# Mutating a nanobody against an S4 domain protein

The target was an RNA-binding S4 domain-containing protein from Alphaproteobacteria.

Target sequence: MKAGQLRLDKWLWFARFARTRSLAARLVGDGHVRINGKRAEAPAKGVCVGDVVTVAAAHATMSVRILALGERRGPAPEARRLYADLSAPDAAGDSNPDASPDHSLESL

Starting nanobody, numbered sequentially: EVQLLESGGGEVQPGGSLRLSCAASGFTVSDSDMSWYRQAPGKQREWVSTIDIGGNIWYAESVKGRFTISRDNAKNTLYLQMSSLRAEDTAVYYCAKEEEYDGIIIGNGNFYWGQGTLVTVKP

This is the structural model for those sequences.
Amino acid sequence: MKAGQLRLDKWLWFARFARTRSLAARLVGDGHVRINGKRAEAPAKGVCVGDVVTVAAAHATMSVRILALGERRGPAPEARRLYADLSAPDAAGDSNPDASPDHSLESL
Amino acid sequence: EVQLLESGGGEVQPGGSLRLSCAASGFTVSDSDMSWYRQAPGKQREWVSTIDIGGNIWYAESVKGRFTISRDNAKNTLYLQMSSLRAEDTAVYYCAKEEEYDGIIIGNGNFYWGQGTLVTVKP
């Protein structure tokens, strides 16, 4: 994993999209997560600051832009600082999604 | 149905202590990340402390060293032991559980809340 990247499953767990790391990995493996519009099929797929992650659960779908990778799974206020919520009409505006900056990840 | 019932609030002098309790039903406290929040009159609700399913604990900087979060899994109850209370600790204190569906948490922090318990630190 390159510097400036973190595993998608770990990031989802740090950002508190899933209660456990294993569930975050399953969410990715079952095809419920997109990075920059493309479905992620591997829990270990790397993410970078600026990537747009979409999580599609049965009860809700949410899109976020990664603001920080984080160093740990902290409490909810710390986790919320890791991303910007693009699903809320007031929070995201209509700006173009950032292109992924320089990263070598394969899109699937 | 998830229910949270806070108790233990009251009036204390500066420097005093209180222990808040949050009786939970409809879920198991040890299987959730549990938090305390507080809201002073005219202010937004602010985070106070969290204990996660693994027992890791965090505190807001304003309460570190003075407040202790804990839980009793046999009684399905969350606690907040408050000491060295100050006037700025006057607030309604809320117990909170993150909303989740099969362990999936949609990240905007929707919570189940109790009705709150008032803590007043007399001037």

Every structure and binding effect here was computed, not measured.

## Round 1: S32H/W58F/I105F

In the starting binder, Ser32 made no steady contact, Trp58 lay against target Gly74 and Pro75, and Ile105 held target Phe17 through packing and a backbone hydrogen bond. The predicted result of S32H/W58F/I105F was stronger binding, making this variant the template for further mutations.

Phe105 kept the hydrogen bond and spread across target residues Arg16 to Arg19, Phe58 added target Arg72, and His32 grazed Arg19. Broader packing may have helped, though no mutation was tested alone.

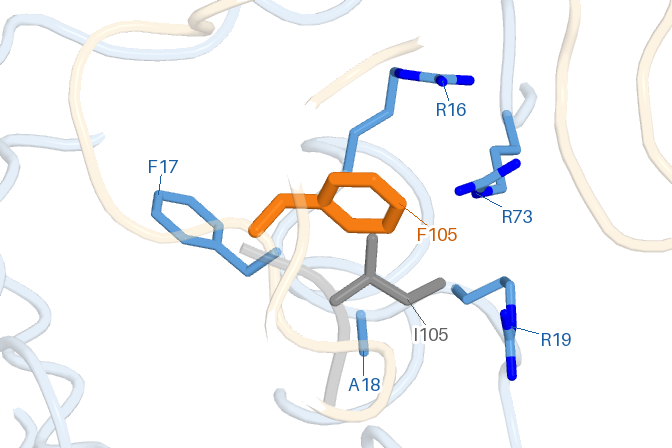
I105F beside target Arg16 to Arg19, with the old side chain gray, the new one orange and target residues blue. Throughout, dashed lines are the polar contacts of just the one model drawn; some don't hold up in repeat predictions, and the text doesn't count them.

## Round 2: D52Y/D102L/N108P

Binder Asp52 had no steady partner, while Asp102 and Asn108 only brushed target Leu23 and Arg80, respectively. With these replaced, modelled binding worsened sharply. No reliable pose emerged, leaving no contacts to explain why.

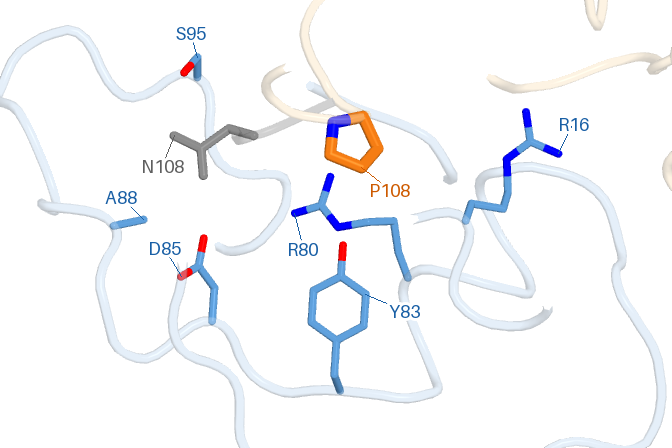
N108P, overlaid on the template's pose, near target Arg80 and Tyr83.

## Round 3: E98A/G103S/N108I

Besides Asn108, this round changed Glu98, which formed a salt bridge with target Arg16, and Gly103, whose backbone bonded to that of target Arg19. Binding dropped steeply, per the model. The variant could not be placed confidently; losing the charge or glycine's flexibility may have contributed.

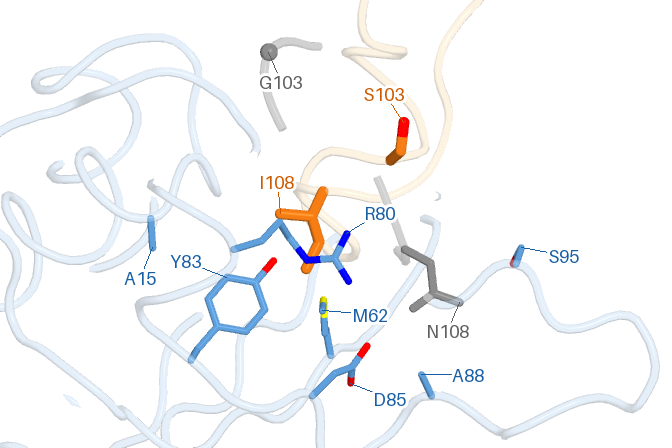
N108I and G103S, overlaid on the template's pose, with target Ala15, Met62 and Arg80.

## Round 4: D31N/F58I/N108Y

Binder Asp31 and Asn108 skimmed target Arg19 and Arg80, and Phe58 covered target Arg72, Gly74 and Pro75. Comparing the variant with the template, the prediction favored the template.

Asn31 made a backbone hydrogen bond to Arg19 and Tyr108 reached target Met62, but Ile58 lost Arg72. That target loop may prefer a flat ring.

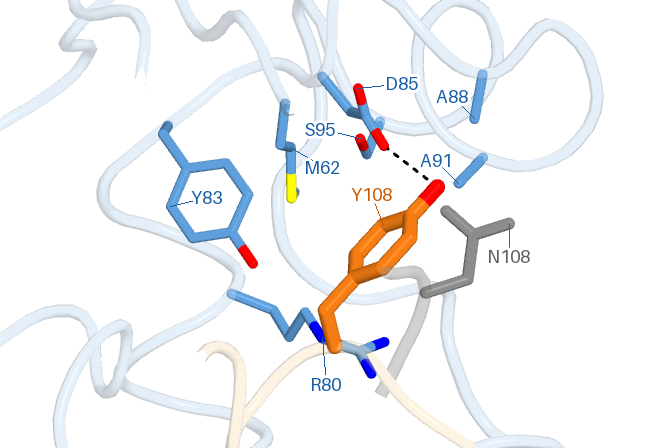
N108Y among target Met62, Arg80 and Tyr83.

## Round 5: H32S/I53T/F105I/N110G

Binder His32 and Ile53 touched target Arg19, Phe105 spanned Arg16 to Arg19, and Asn110 had no steady partner. The variant was predicted to bind less strongly.

Ser32, Thr53 and Gly110 made no lasting contact, and Ile105 kept only its backbone bond. Thinner packing around Arg19 was a plausible cause.

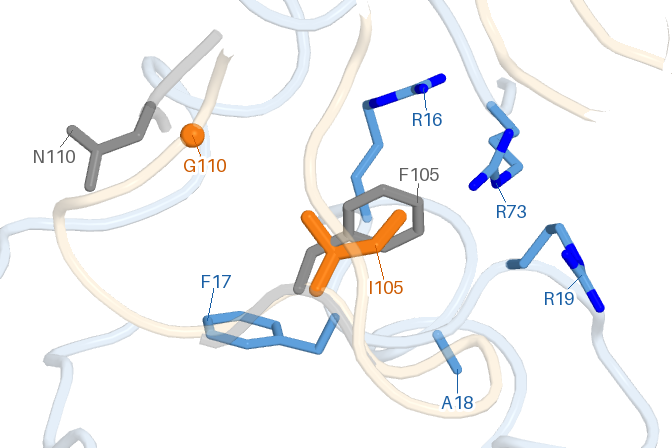
F105I and N110G with target Arg16 to Arg19.

## Round 6: D52Y/F105L/N108P

Phe105, lying along target Arg16 to Arg19, was mutated together with the binder's idle Asp52 and lightly engaged Asn108. What followed was a predicted weakening of binding.

Leu105 kept the same partners, Tyr52 hydrogen-bonded to target Arg16, Arg73 and Gly74, and Pro108 nestled against target Ala76, Ala79, Arg80 and Tyr83. However, the pose shifted and binder Thr50, Ile53 and Phe58 lost packing, perhaps outweighing those gains.

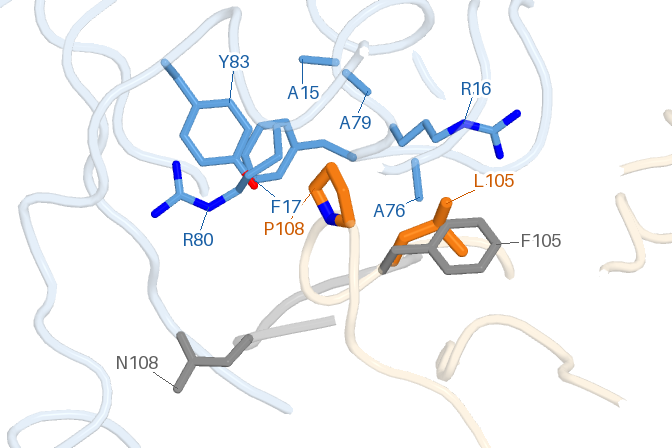
F105L and N108P with target Arg16, Phe17, Arg80 and Tyr83.

## Round 7: G107L/G109I/F111L

Binder Gly107 and Phe111 grazed target Met62 and Ala76, while Gly109 had no stable contact. Computed binding became far worse with the mutations, and no dependable pose was found. The binder's CDR3 loop may need glycine here to turn tightly.

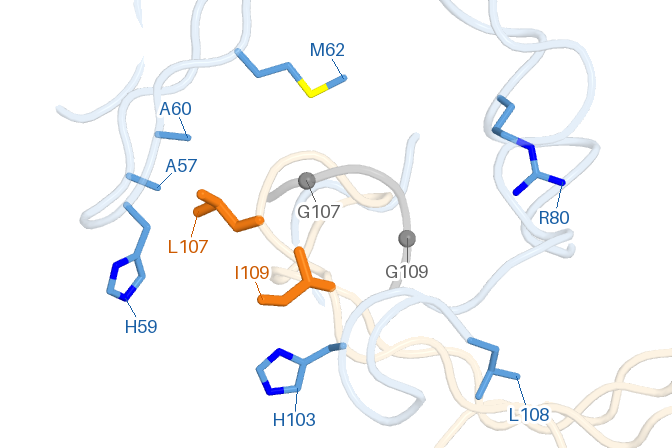
G107L and G109I with target His59, Met62 and Arg80.

## Round 8: G103W/I104Y/F111W

Binder Gly103 bonded to the target backbone at Arg19, Ile104 rested on target Leu23 and Leu27, and Phe111 brushed Ala76. With larger aromatics at all three, binding fell heavily in the model.

Trp103 packed against target Leu27, His32, Val55 and Ala57, Tyr104 hydrogen-bonded to target Asp30, and Trp111 met target Ala76 and Pro97. But binder Phe105 lost its hold on Phe17, suggesting that the bulk displaced the loop.

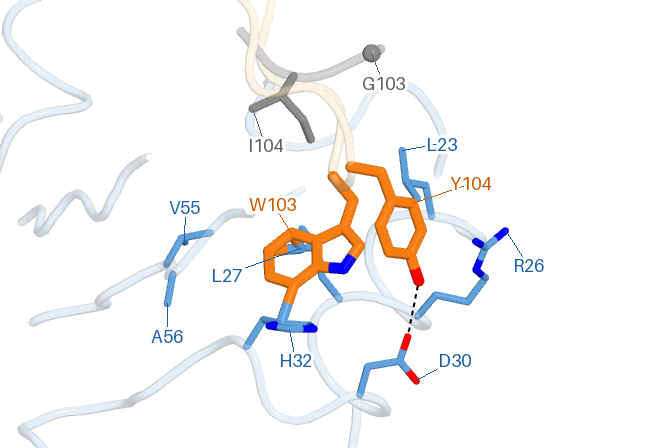
G103W and I104Y near target Leu27 and Asp30, with the old binder overlaid on the new pose.

## Round 9: E98A/N108R/F111I

Binder Glu98 paired with target Arg16, while Asn108 and Phe111 lightly touched target Arg80 and Ala76. Against this variant, the template had a large predicted advantage.

Ala98 lost the salt bridge, Arg108 found target Ala88, and Ile111 skimmed target Pro97 and Pro101. Removing an acid and adding a base probably suited this arginine-rich surface poorly.

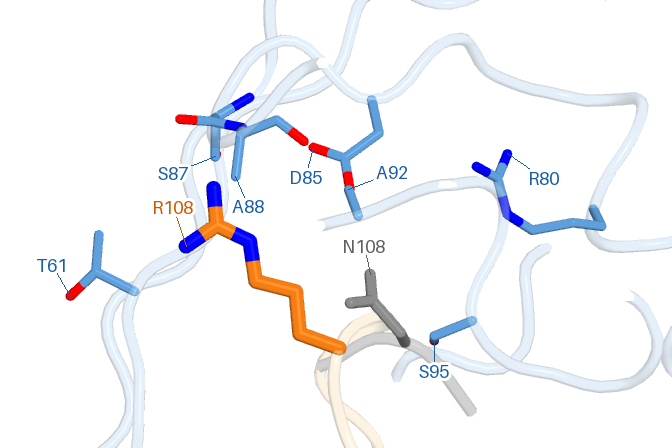
N108R near target Arg80, Asp85 and Ala88.

## Round 10: I53D/E100W/F111V

Target Arg19 packed against binder Ile53 and formed a salt bridge with Glu100; binder Phe111 sat at the edge of Ala76. The variant was expected to bind more weakly.

The roles swapped, with Asp53 supplying the bridge and Trp100 the packing, while Val111 lost contact. Binder Asp33 and Glu98 each lost a salt bridge, which a new one from Asp52 may not have offset.

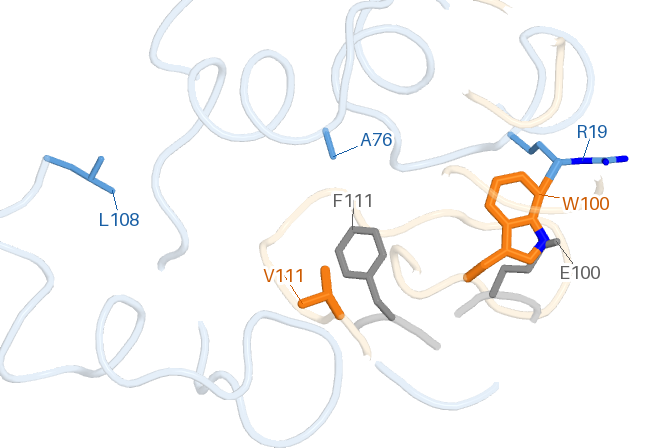
E100W and F111V with target Arg19 and Ala76.

## Round 11: E98G/E100V/I106W/N108L

Alongside Asn108, this round replaced Glu98 and Glu100, the partners of target Arg16 and Arg19, and Ile106, seated among target Val55, Ala57, Ala60 and Met62. The computed consequence was severely impaired binding, with no trustworthy pose. Lost charge pairing or an overfilled hydrophobic patch could each have been responsible.

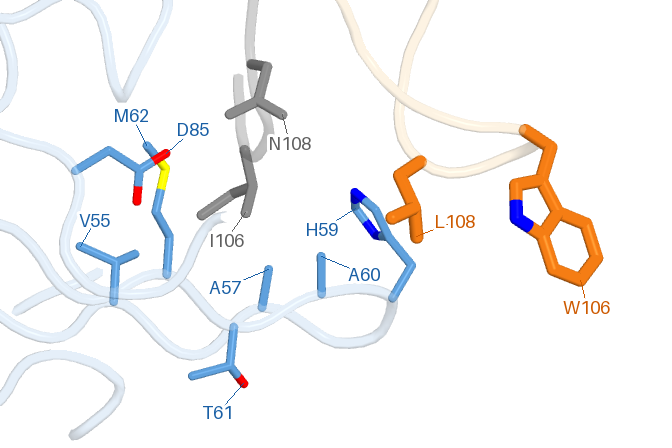
I106W and N108L, overlaid on the template's pose, near target Val55, Ala57 and Met62.

## Round 12: G54D/N56T/E99K/N108P

Binder Gly54, Asn56 and Glu99 had no steady target contacts, and Asn108 only grazed Arg80. Predicted binding improved, and the variant became the template.

None of the new residues held the target steadily, so the benefit was probably indirect. In the shifted pose, binder Asp52 bridged target Arg16 and Arg73 and Ile104 gained target Ala18, although Glu98 lost its salt bridge.

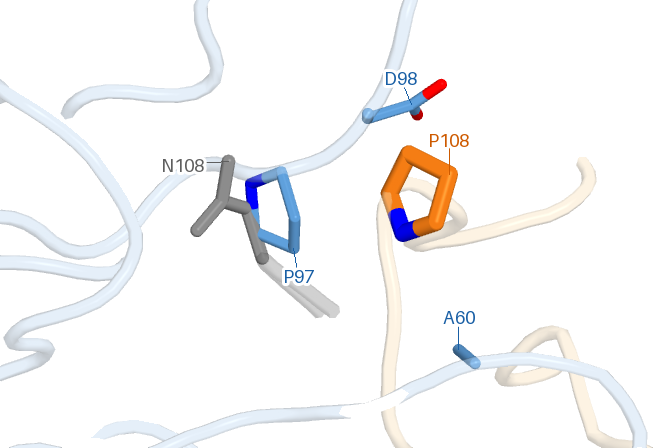
N108P with target Ala60, Pro97 and Asp98, with the old binder overlaid on the new pose.

## Round 13: F58Y/E98S/G109H

Binder Phe58 lay on target Arg72, Gly74 and Pro75, Glu98 now merely brushed target Arg16 and Ala76, and Gly109 was unengaged. After the mutations, binding declined, per the model.

Tyr58 added a hydrogen bond to the target's Arg73 backbone, His109 made only glancing contacts, and Ser98 made no steady ones. Losing the acid or the glycine may have cost more than that bond returned.

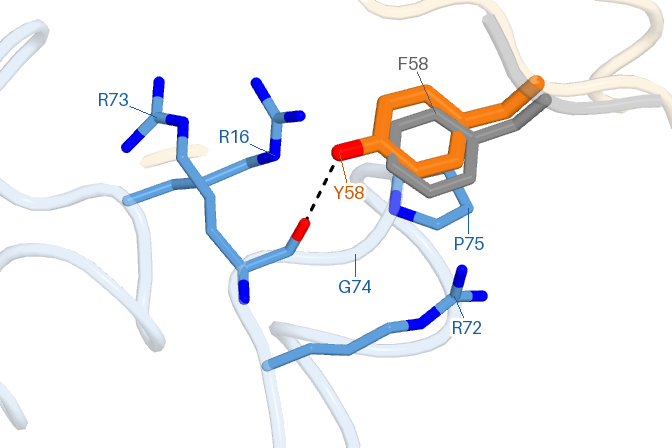
F58Y against target Arg72 to Pro75.

## Round 14: F58Y/E98Q/D102L

Phe58 and Glu98 started from those same contacts, joined by binder Asp102, which grazed target Leu23. The predicted advantage went to the template.

Tyr58 again bonded to Arg73, while Gln98 and Leu102 only skimmed Arg16 and Leu23. This round and the previous one both added a hydroxyl at 58 and removed a charge at 98, so either could have been the liability.

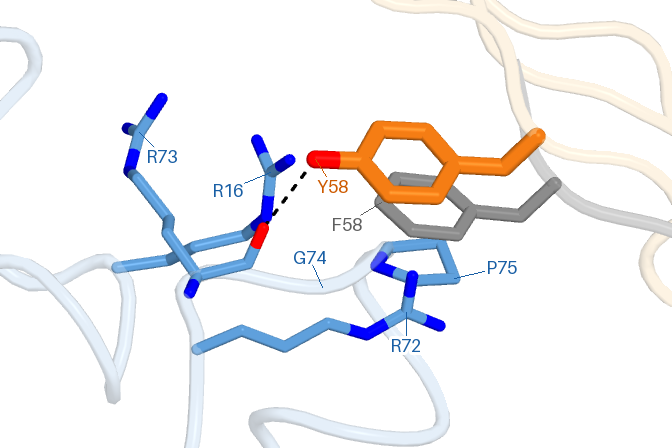
F58Y with target Arg16, Arg73 and Pro75.

## Round 15: D52Y/E100D/D102L

Binder Asp52 bridged target Arg16 and Arg73, Glu100 paired with target Arg19, and Asp102 brushed Leu23. The variant was predicted to bind more strongly, and it became the template.

Tyr52 hydrogen-bonded to Arg16 and the target backbone at Arg73 and Gly74, Asp100 kept its bridge, and Leu102 stayed peripheral. Binder Glu98 regained its bridge to Arg16, so a richer polar network may explain the gain. D52Y, D102L and N108P had fared badly together in round 2, suggesting that their value depended on the surrounding sequence.

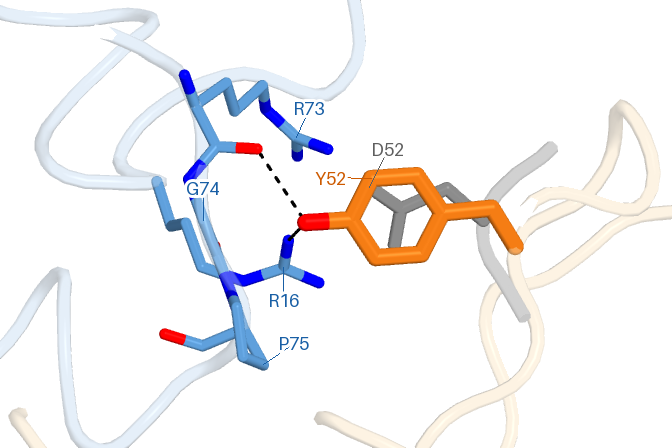
D52Y beside target Arg16, Arg73 and Gly74.

## Round 16: Y101F/G107L/N110I

Binder Tyr101 leaned on target His59, Gly107 grazed target Met62, and Asn110 had no steady partner. The mutations brought a large predicted loss of binding, and no convincing pose. G107L also featured in round 7, casting suspicion on bulk there, though it was never isolated.

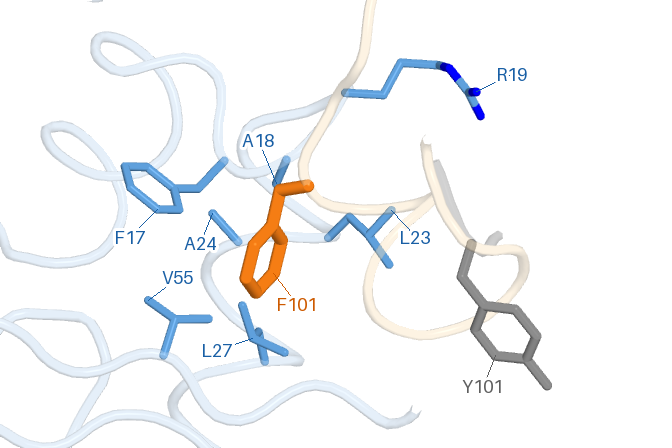
Y101F, overlaid on the template's pose, with target Phe17, Arg19 and Leu23.

## The final design

The best design came from round 15 and was predicted to bind far better than the start, with a confidently modelled interface. It carried S32H/D52Y/G54D/N56T/W58F/E99K/E100D/D102L/I105F/N108P.

Final sequence: EVQLLESGGGEVQPGGSLRLSCAASGFTVSDHDMSWYRQAPGKQREWVSTIYIDGTIFYAESVKGRFTISRDNAKNTLYLQMSSLRAEDTAVYYCAKEKDYLGIFIGPGNFYWGQGTLVTVKP

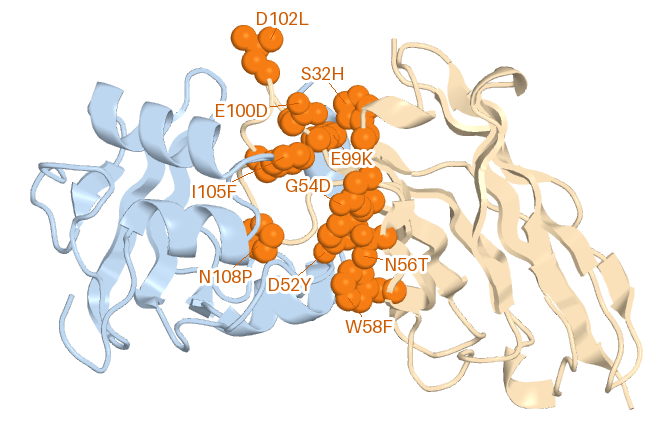
The final complex, with the target pale blue, the binder pale orange and side chains that differ from the start as orange spheres.

## What this target wants

The predictions favored acidic and hydrogen-bonding partners for the target's arginines: binder Asp33, Tyr52 and Glu98 around Arg16 and Arg73, and Asp100 at Arg19, with Ile53 packed alongside. They also favored aromatic rings at binder positions 47 and 58, against target Pro75.

In CDR3, the preferred arrangement had Gly103 and Phe105 bonded to the target backbone at Arg19 and Phe17, and Tyr101 on target His59. Medium-sized hydrophobic side chains flanked Phe105, with Ile104 on target Leu23 and Leu27 and Ile106 in the patch from Val55 to Met62. Binder Pro108 finished against target Met62 and Tyr83, and Phe111 against Ala76.

Variants that neutralized Glu98 or Glu100, enlarged Gly103, Gly107 or Gly109, or replaced Phe105 or Phe111 were all disfavored, although each also carried other mutations. In these predictions, new contacts seldom paid off when established ones were lost.